A binder for this site on the PolC-type DNA polymerase III of Candidatus Izimaplasma must reconcile two kinds of chemistry. The target offers leucine, isoleucine and aromatic side chains that can be buried, but among them lie aspartates and arginines that need water or a polar partner. All structures and binding outcomes described here are computed predictions, and none comes from an experiment.

The target sequence is: MKYVVFDIETTGLDTNNDRIIEIGAVKVENGVVIEEFDKLINPGFPIPPYISDINHIYDDMVEGADYPGVVLTRFYNFIKDVDYLVGHNAKRFDYPFLESEFVRNFIKFDKLQVKDTVWVARSKVKGLRSYSLAALCRVFNITNKDAHRALSDVYATHELYLELLKR

The starting binder, of 66 residues, is: RRITEREYRRANAAAARLYEYIRQYGFDNPIDDDGDDDDDDEASERRYADLYADLRDLEAEMARYQ

The two are predicted to dock like this:
């Protein structure tokens, strides 16, 4: 069983007018990370300051980064051979955003199943006040040293996913 | 009408808090500071819609700074 755990950072919530500025991912085979992906993306316009305050991605960090077509093509090649994707809140946020970006960049992509760790956690762990990644990490004693950076959140999400599968 | 720098900074801070709240919990998850999972789904959906409208208003407000 091969899957990719992924997380994105964006300039905002609007798939039409906002853009992905970081993709973090790990490819997992039989529960073991076999490959990493972590790329910043130049969105072609300034990042809103309130977004930078949250994810700590600033204009000078993406100024030298590759443009979407290059990074998204590489990410397509990274995910095209897996059975499914995993992400936290990814059914509602990350995956629709990724699909919008693939369309915009002329990348033809067959849909993949998405296993959303919010949904898995809600089904297996009842009565929590929050199912945010941070809250679930506290419940399962998972350390996320660089929260809000894509690859760090990806490793935390993968550890969470493995813990949830034990239930 | 244009807004002051002070008004902009306040709107920016509010937008950051609201964005993170919406993004981390997703659209279907309860956003409930008291943690009551028994709030009806209709009330939770109205709260989400209000939060999105508030974020759009803050963004429009910030656009008037320049």

The binder has two helices joined by an acidic loop. Its first helix lays Asn12, Ala15, Ala16 and Tyr19 against the target's Tyr50, while Tyr19, Ile22 and the second helix's Tyr52 meet the target's Leu13. Mutations are always in the binder, and each variant is compared with the baseline, the best design up to that point.

With Arg23→Tyr, Pro30→Lys and Glu59→Gln, predicted affinity falls. In the baseline, Arg23 forms a salt bridge with the target's Glu9, Glu59 hydrogen-bonds to the target's Tyr50, and Pro30 has no lasting contact. The variant gives up both charged side chains and cannot be placed reliably on the target, so the cause remains open.

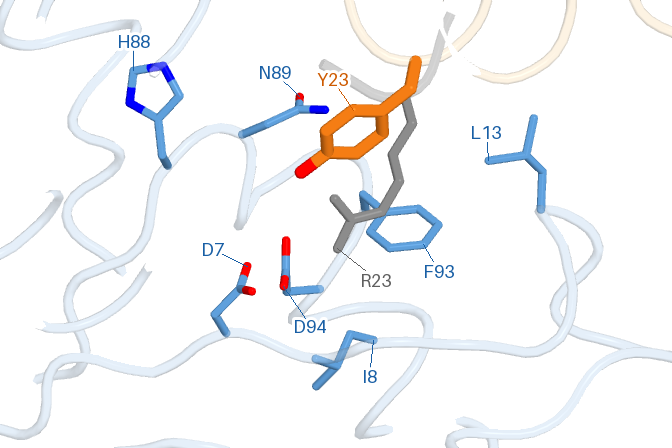
Arg23→Tyr near target Leu13, Asn89 and Phe93, with the old side chain in gray, the new one in orange and target residues in blue. Here and below, any dashes link polar atoms that lie close in one sampled model; a bond that most other predictions lack is treated as absent in the text.

The combination Tyr8→Lys, Asn12→His and Tyr19→Arg is strongly disfavored by the calculation. Tyr8 only grazes the target, but Asn12 hydrogen-bonds to target Asp53 and the Tyr50 backbone, and Tyr19 nestles among target Gly12, Leu13, Tyr50, Ile51 and Ile54. No dependable binding mode emerges. Burying arginine's charge in that hydrophobic pocket is a likely penalty.

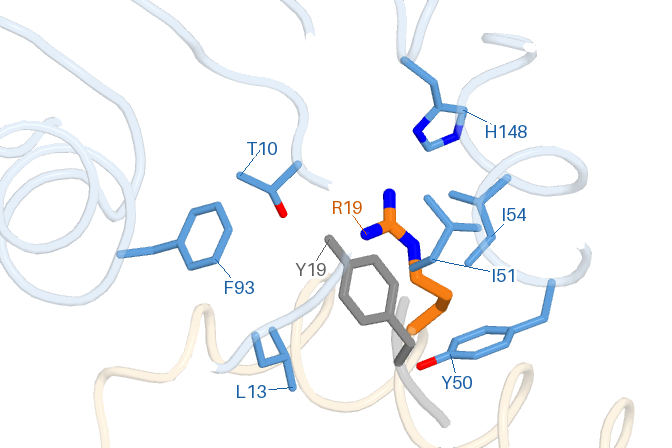
Tyr19→Arg, overlaid on the earlier pose, among target Leu13, Tyr50, Ile51 and Ile54.

Tyr19→Leu with Gly35→Glu leaves predicted affinity about the same. Leucine keeps the contacts with target Leu13, Tyr50 and Ile54 but misses Gly12 and Ile51, while loop position 35 stays clear of the target. The binder shifts, bringing its Pro30 onto target Val118 and Trp119. The pocket apparently tolerates a smaller hydrophobe, but the baseline stands.

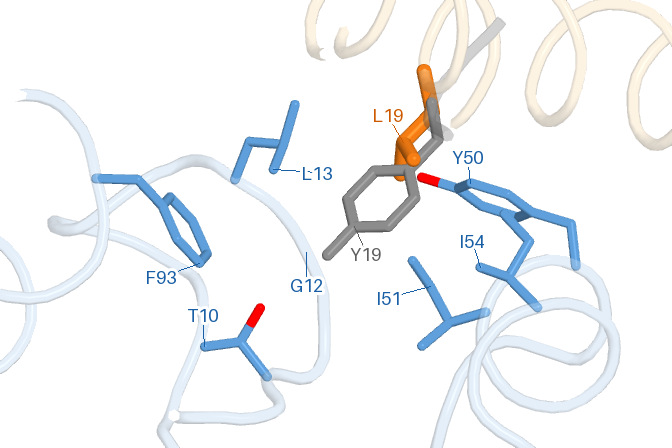
Tyr19→Leu beside target Gly12, Leu13, Tyr50, Ile51 and Ile54.

Asn12→Val together with Glu59→Gly is computed to be unfavorable. Both original side chains hydrogen-bond to the target at or beside Tyr50, and neither replacement can. Glycine also tends to destabilize a helix. Either effect could explain why the modelled complex becomes uncertain.

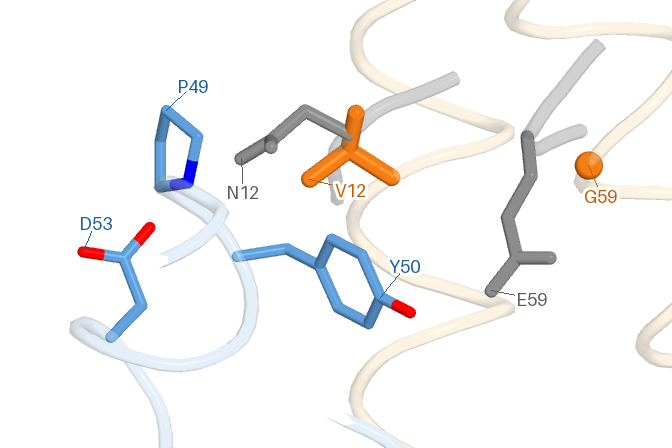
Asn12→Val and Glu59→Gly around target Pro49, Tyr50 and Asp53.

For Ala15→Tyr and Pro30→Trp, predicted affinity falls sharply, and no convincing pose is found. Ala15 lies directly against the target's Tyr50, where an added ring may have no room. The large new side chain in the loop could also contribute.

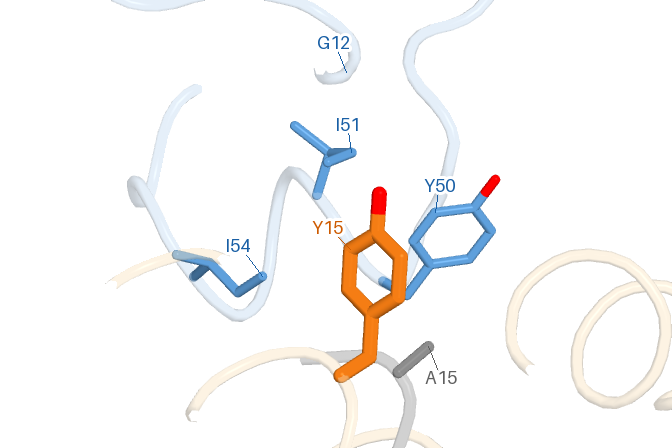
Ala15→Tyr next to target Tyr50, Ile51 and Ile54.

The calculation disfavors Ala15→Trp paired with Glu20→Ile. The original residues rest on target Tyr50 and Ile54, respectively, and the variant's position on the target is unresolved. Although both replacements are more hydrophobic, a second setback with a large ring at position 15 suggests that space there is tight.

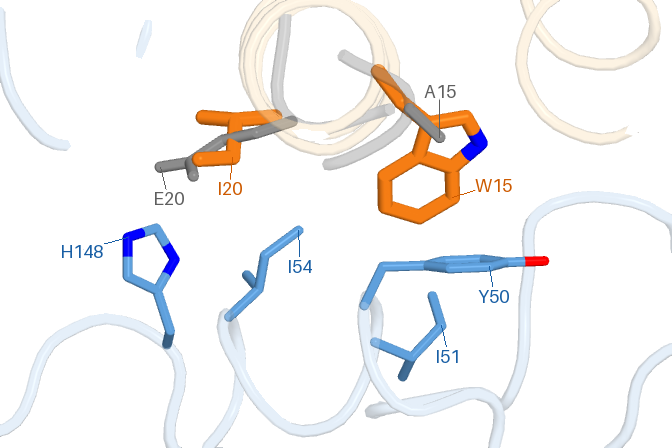
Ala15→Trp and Glu20→Ile near target Tyr50, Ile54 and His148.

With Arg23→Lys and Asp33→Gln, predicted affinity rises. Lysine lacks the salt bridge to target Glu9 and only brushes Leu13, Asn89 and Phe93, while the binder's Gln33 comes lightly against target Lys91 and Gln113. The binder shifts so that Pro30 meets target Val118 and Trp119 and Asn29 gains a backbone hydrogen bond with target Arg92. These same gains accompanied Tyr19→Leu without benefit, so the contacts do not fully explain the result. Both mutations enter the baseline.

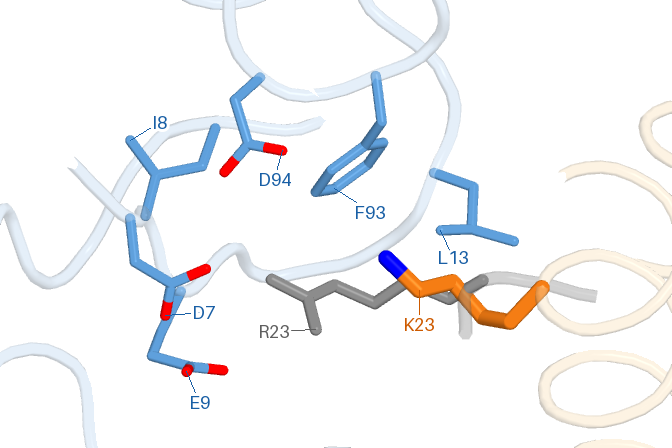
Arg23→Lys near target Glu9, Leu13 and Phe93.

Gly26→Ala, Phe27→Ala and Asp34→Ser are together favored by the calculation. At the end of the first helix, Phe27 had pressed against target Asn89, Val118, Tyr131 and Ser132, which alanine merely skims. Position 26 remains in light contact with target Asn89 and Arg92, and position 34 makes no persistent contact. Farther along the interface, binder Tyr19 regains target Gly12. Alanine may steady the helix and let it seat better, though no single mutation can be credited. All three are carried forward.

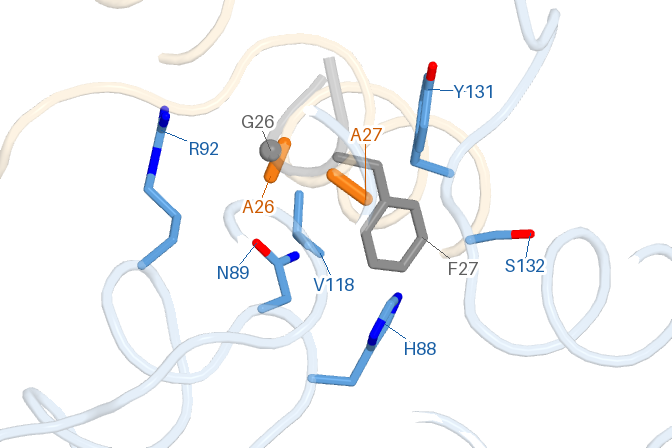
Phe27→Ala and Gly26→Ala facing target Asn89, Arg92, Val118 and Tyr131.

A large fall in predicted affinity follows Tyr8→Asp, Tyr19→Ala and Asp28→Glu, and the binder has no well-defined placement. Alanine would leave most of the pocket between target Leu13 and Ile54 empty. Lengthening Asp28 may also disturb its hydrogen bond to the backbone of target Tyr131.

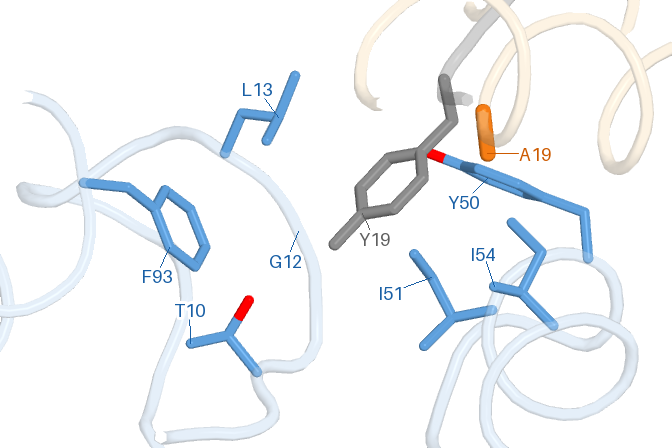
Tyr19→Ala, superimposed on the earlier pose, among target Leu13, Tyr50, Ile51 and Ile54.

The set Tyr19→Phe, Asp28→Gly and Tyr52→Ser is computed to be unfavorable. Phenylalanine keeps all of tyrosine's pocket contacts. Gly28, however, loses hold of target Arg122, Ser130 and Tyr131, and Ser52 no longer reaches target Leu13, although binder Leu55 now does. The two shortened side chains are the likelier cause.

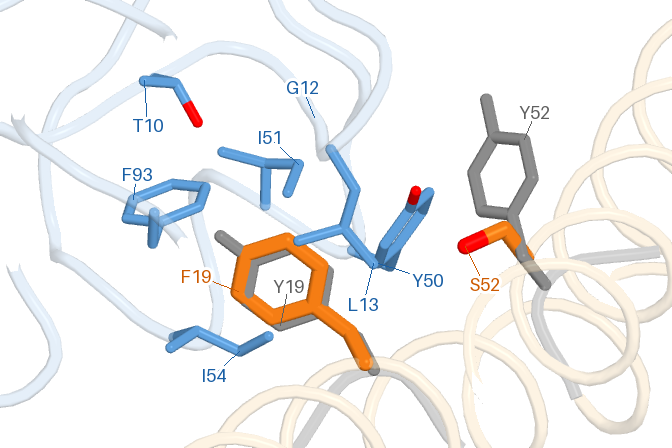
Tyr19→Phe and Tyr52→Ser around target Leu13, Tyr50 and Ile54.

Tyr19→Phe with Ile22→Glu is heavily disfavored by the calculation. Phe19 again fills the pocket. Glu22 gains a backbone hydrogen bond with target Asn89, but it puts a charged side chain against target Leu13, where stripping away water is probably costly. The binder also moves, breaking Asp28's bond to target Tyr131 and Pro30's contact with target Trp119.

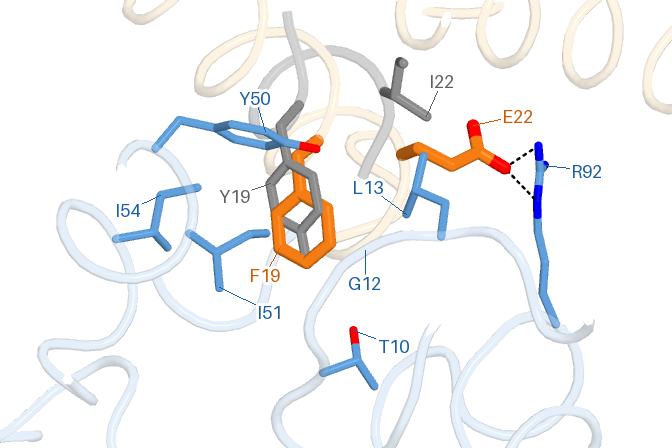
Tyr19→Phe and Ile22→Glu near target Leu13, Tyr50 and Arg92.

Ala26→Ser and Tyr48→Phe are computed to be roughly neutral. Serine adds a hydrogen bond to target Asn89 and contact with Phe93, while Phe48, on the second helix, leans on target Arg92 as tyrosine did. The new bond may only repay the hydroxyl's lost bonds to water. The baseline is unchanged.

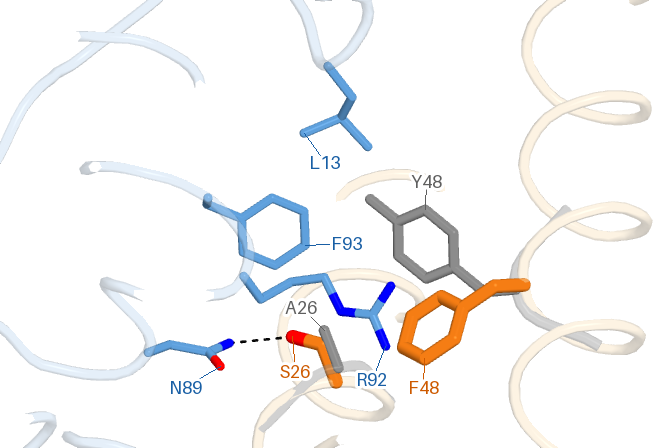
Ala26→Ser and Tyr48→Phe beside target Asn89, Arg92 and Phe93.

When Ala15→Arg, Ala27→Asp and Ile31→Glu are combined, predicted affinity falls steeply and no credible complex is obtained. Each puts a charge in place of a nonpolar side chain: position 15 against target Tyr50, position 27 near target Val118, and position 31 near target Arg92 and Trp119. Crowding and the cost of burying charge are both plausible causes.

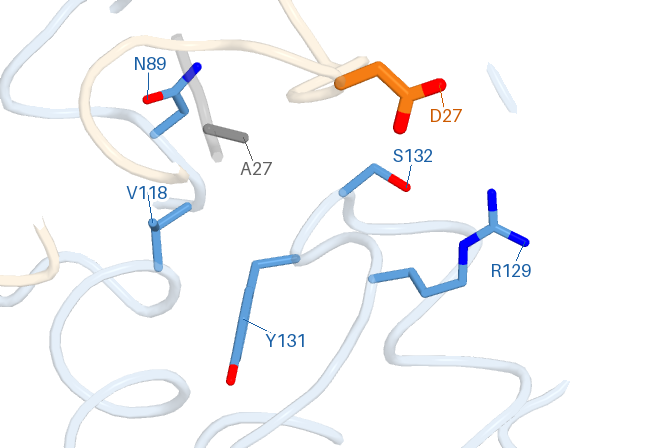
Ala27→Asp, laid onto the earlier pose, near target Asn89, Val118 and Tyr131.

Tyr19→Phe, Tyr48→Phe and Tyr52→Leu are jointly computed to be favorable. Phe19 preserves the pocket contacts, Phe48 reaches target Phe93 as well as Arg92, and Leu52 keeps hold of target Leu13, joined by binder Leu55. Removing three hydroxyls while retaining hydrophobic bulk plausibly makes this face easier to bury, even though binder Glu59 now lies near the like charge of target Asp18. Phe19's earlier setbacks thus probably came from the accompanying mutations. This variant becomes the baseline.

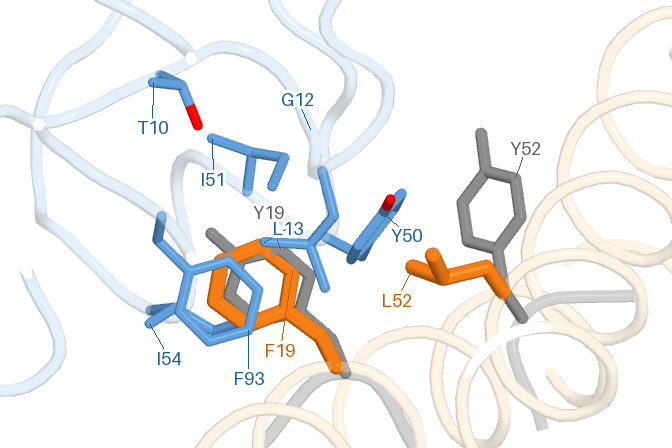
Tyr19→Phe and Tyr52→Leu around target Leu13, Tyr50, Ile54 and Phe93.

Predicted affinity falls with Ala27→Asn, Asp32→Trp and Gln33→Met. Asn27 hydrogen-bonds to target Asn89, and both enlarged loop residues settle on target Trp119. In exchange, Pro30 leaves target Val118 and Trp119, and Asp28 loses its bond to target Tyr131. The new contacts seem to displace more useful ones.

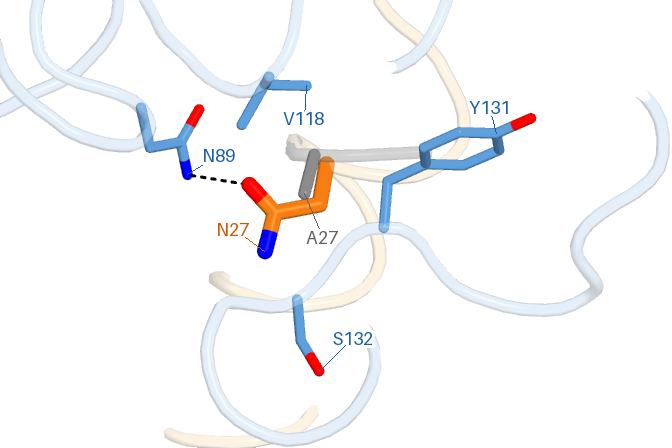
Ala27→Asn among target Asn89, Val118, Tyr131 and Ser132.

The calculation is essentially indifferent to Ala26→Ser with Ile31→Pro. Serine again bonds to target Asn89, and proline adds target Trp119 to isoleucine's contact with Arg92. These additions bring no clear gain, and neither mutation is kept.

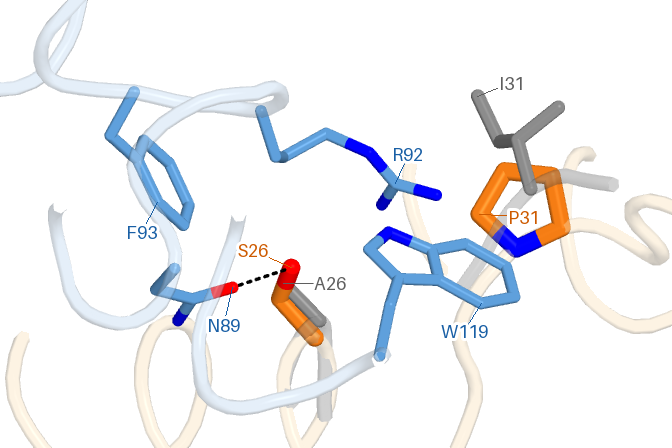
Ala26→Ser and Ile31→Pro near target Asn89, Arg92, Phe93 and Trp119.

Arg10→Glu, Ala26→Ser and Asp32→Pro scarcely alter predicted affinity. Position 10 does not engage the target with either charge, and Pro32 gives up only a glancing contact with target Trp119. Serine's bond to target Asn89 recurs, but the baseline is retained.

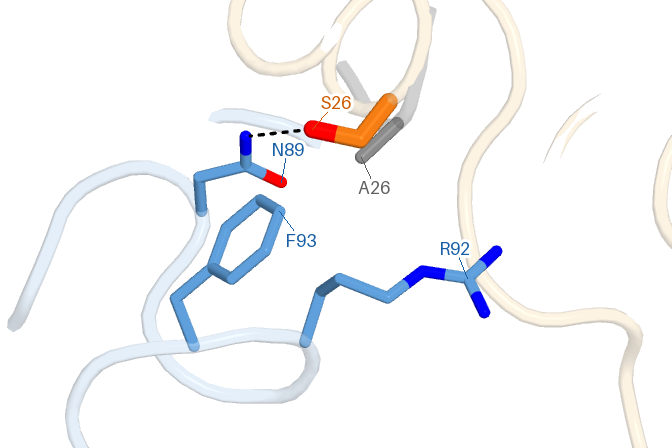
Ala26→Ser beside target Asn89, Arg92 and Phe93.

With Ala26→Ser, Asp32→Pro and Ser44→Ala, predicted affinity holds about level. Position 44 lies away from the interface, and Pro32 just brushes target Trp119. Ser26 makes its usual hydrogen bond, which has brought no clear advantage in any combination. These mutations are also left behind.

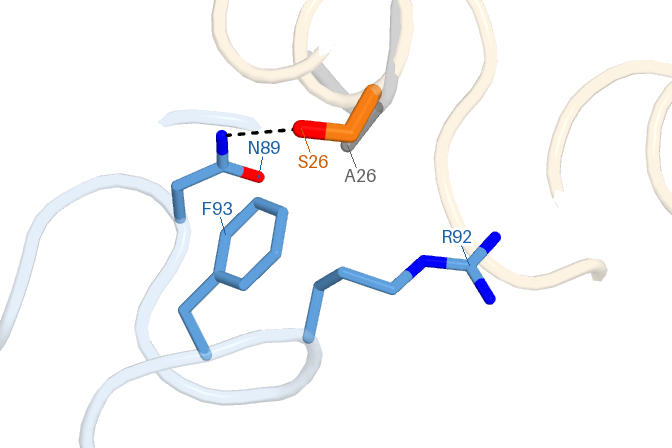
Ala26→Ser facing target Asn89, Arg92 and Phe93.

The best design is therefore the baseline carrying Tyr19→Phe, Arg23→Lys, Gly26→Ala, Phe27→Ala, Asp33→Gln, Asp34→Ser, Tyr48→Phe and Tyr52→Leu. Its predicted affinity is far above that of the starting binder, and its interface is modelled with confidence.

Its sequence is: RRITEREYRRANAAAARLFEYIKQYAADNPIDQSGDDDDDDEASERRFADLLADLRDLEAEMARYQ

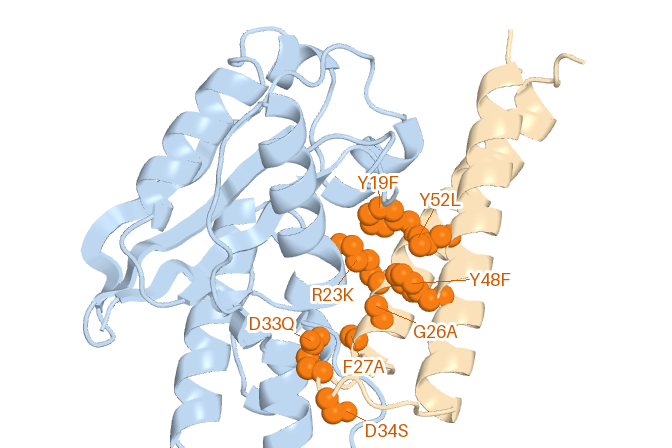
The final complex, with the target in pale blue, the binder in pale orange and the side chains that differ from the start as orange spheres.

Against this target, the predictions favor a hydrophobic core built around its Leu13, Tyr50 and Ile54. Binder position 19 needs a sizeable nonpolar side chain, with phenylalanine in the best design and tyrosine or leucine tolerated. Binder Ile22, Leu52 and Leu55 cover target Leu13, and Phe48 meets target Arg92 and Phe93. Small residues appear to suit position 15, against target Tyr50, and positions 26 and 27, where the first helix ends.

Around this core, the favored design keeps binder Asn12 and Glu59 bonded near target Tyr50, Asp28 bonded to the target's Tyr131 backbone, and Glu45 paired with target Arg92. Binder Lys23 rests on target Phe93, and Pro30 on target Val118 and Trp119. Because the mutations came in groups, each individual preference is an inference. Taken together, the predictions argue against charge at binder positions 19 and 22, bulk at 15, severe shortening at 19, 28 or 52, and new peripheral contacts gained at the expense of established ones.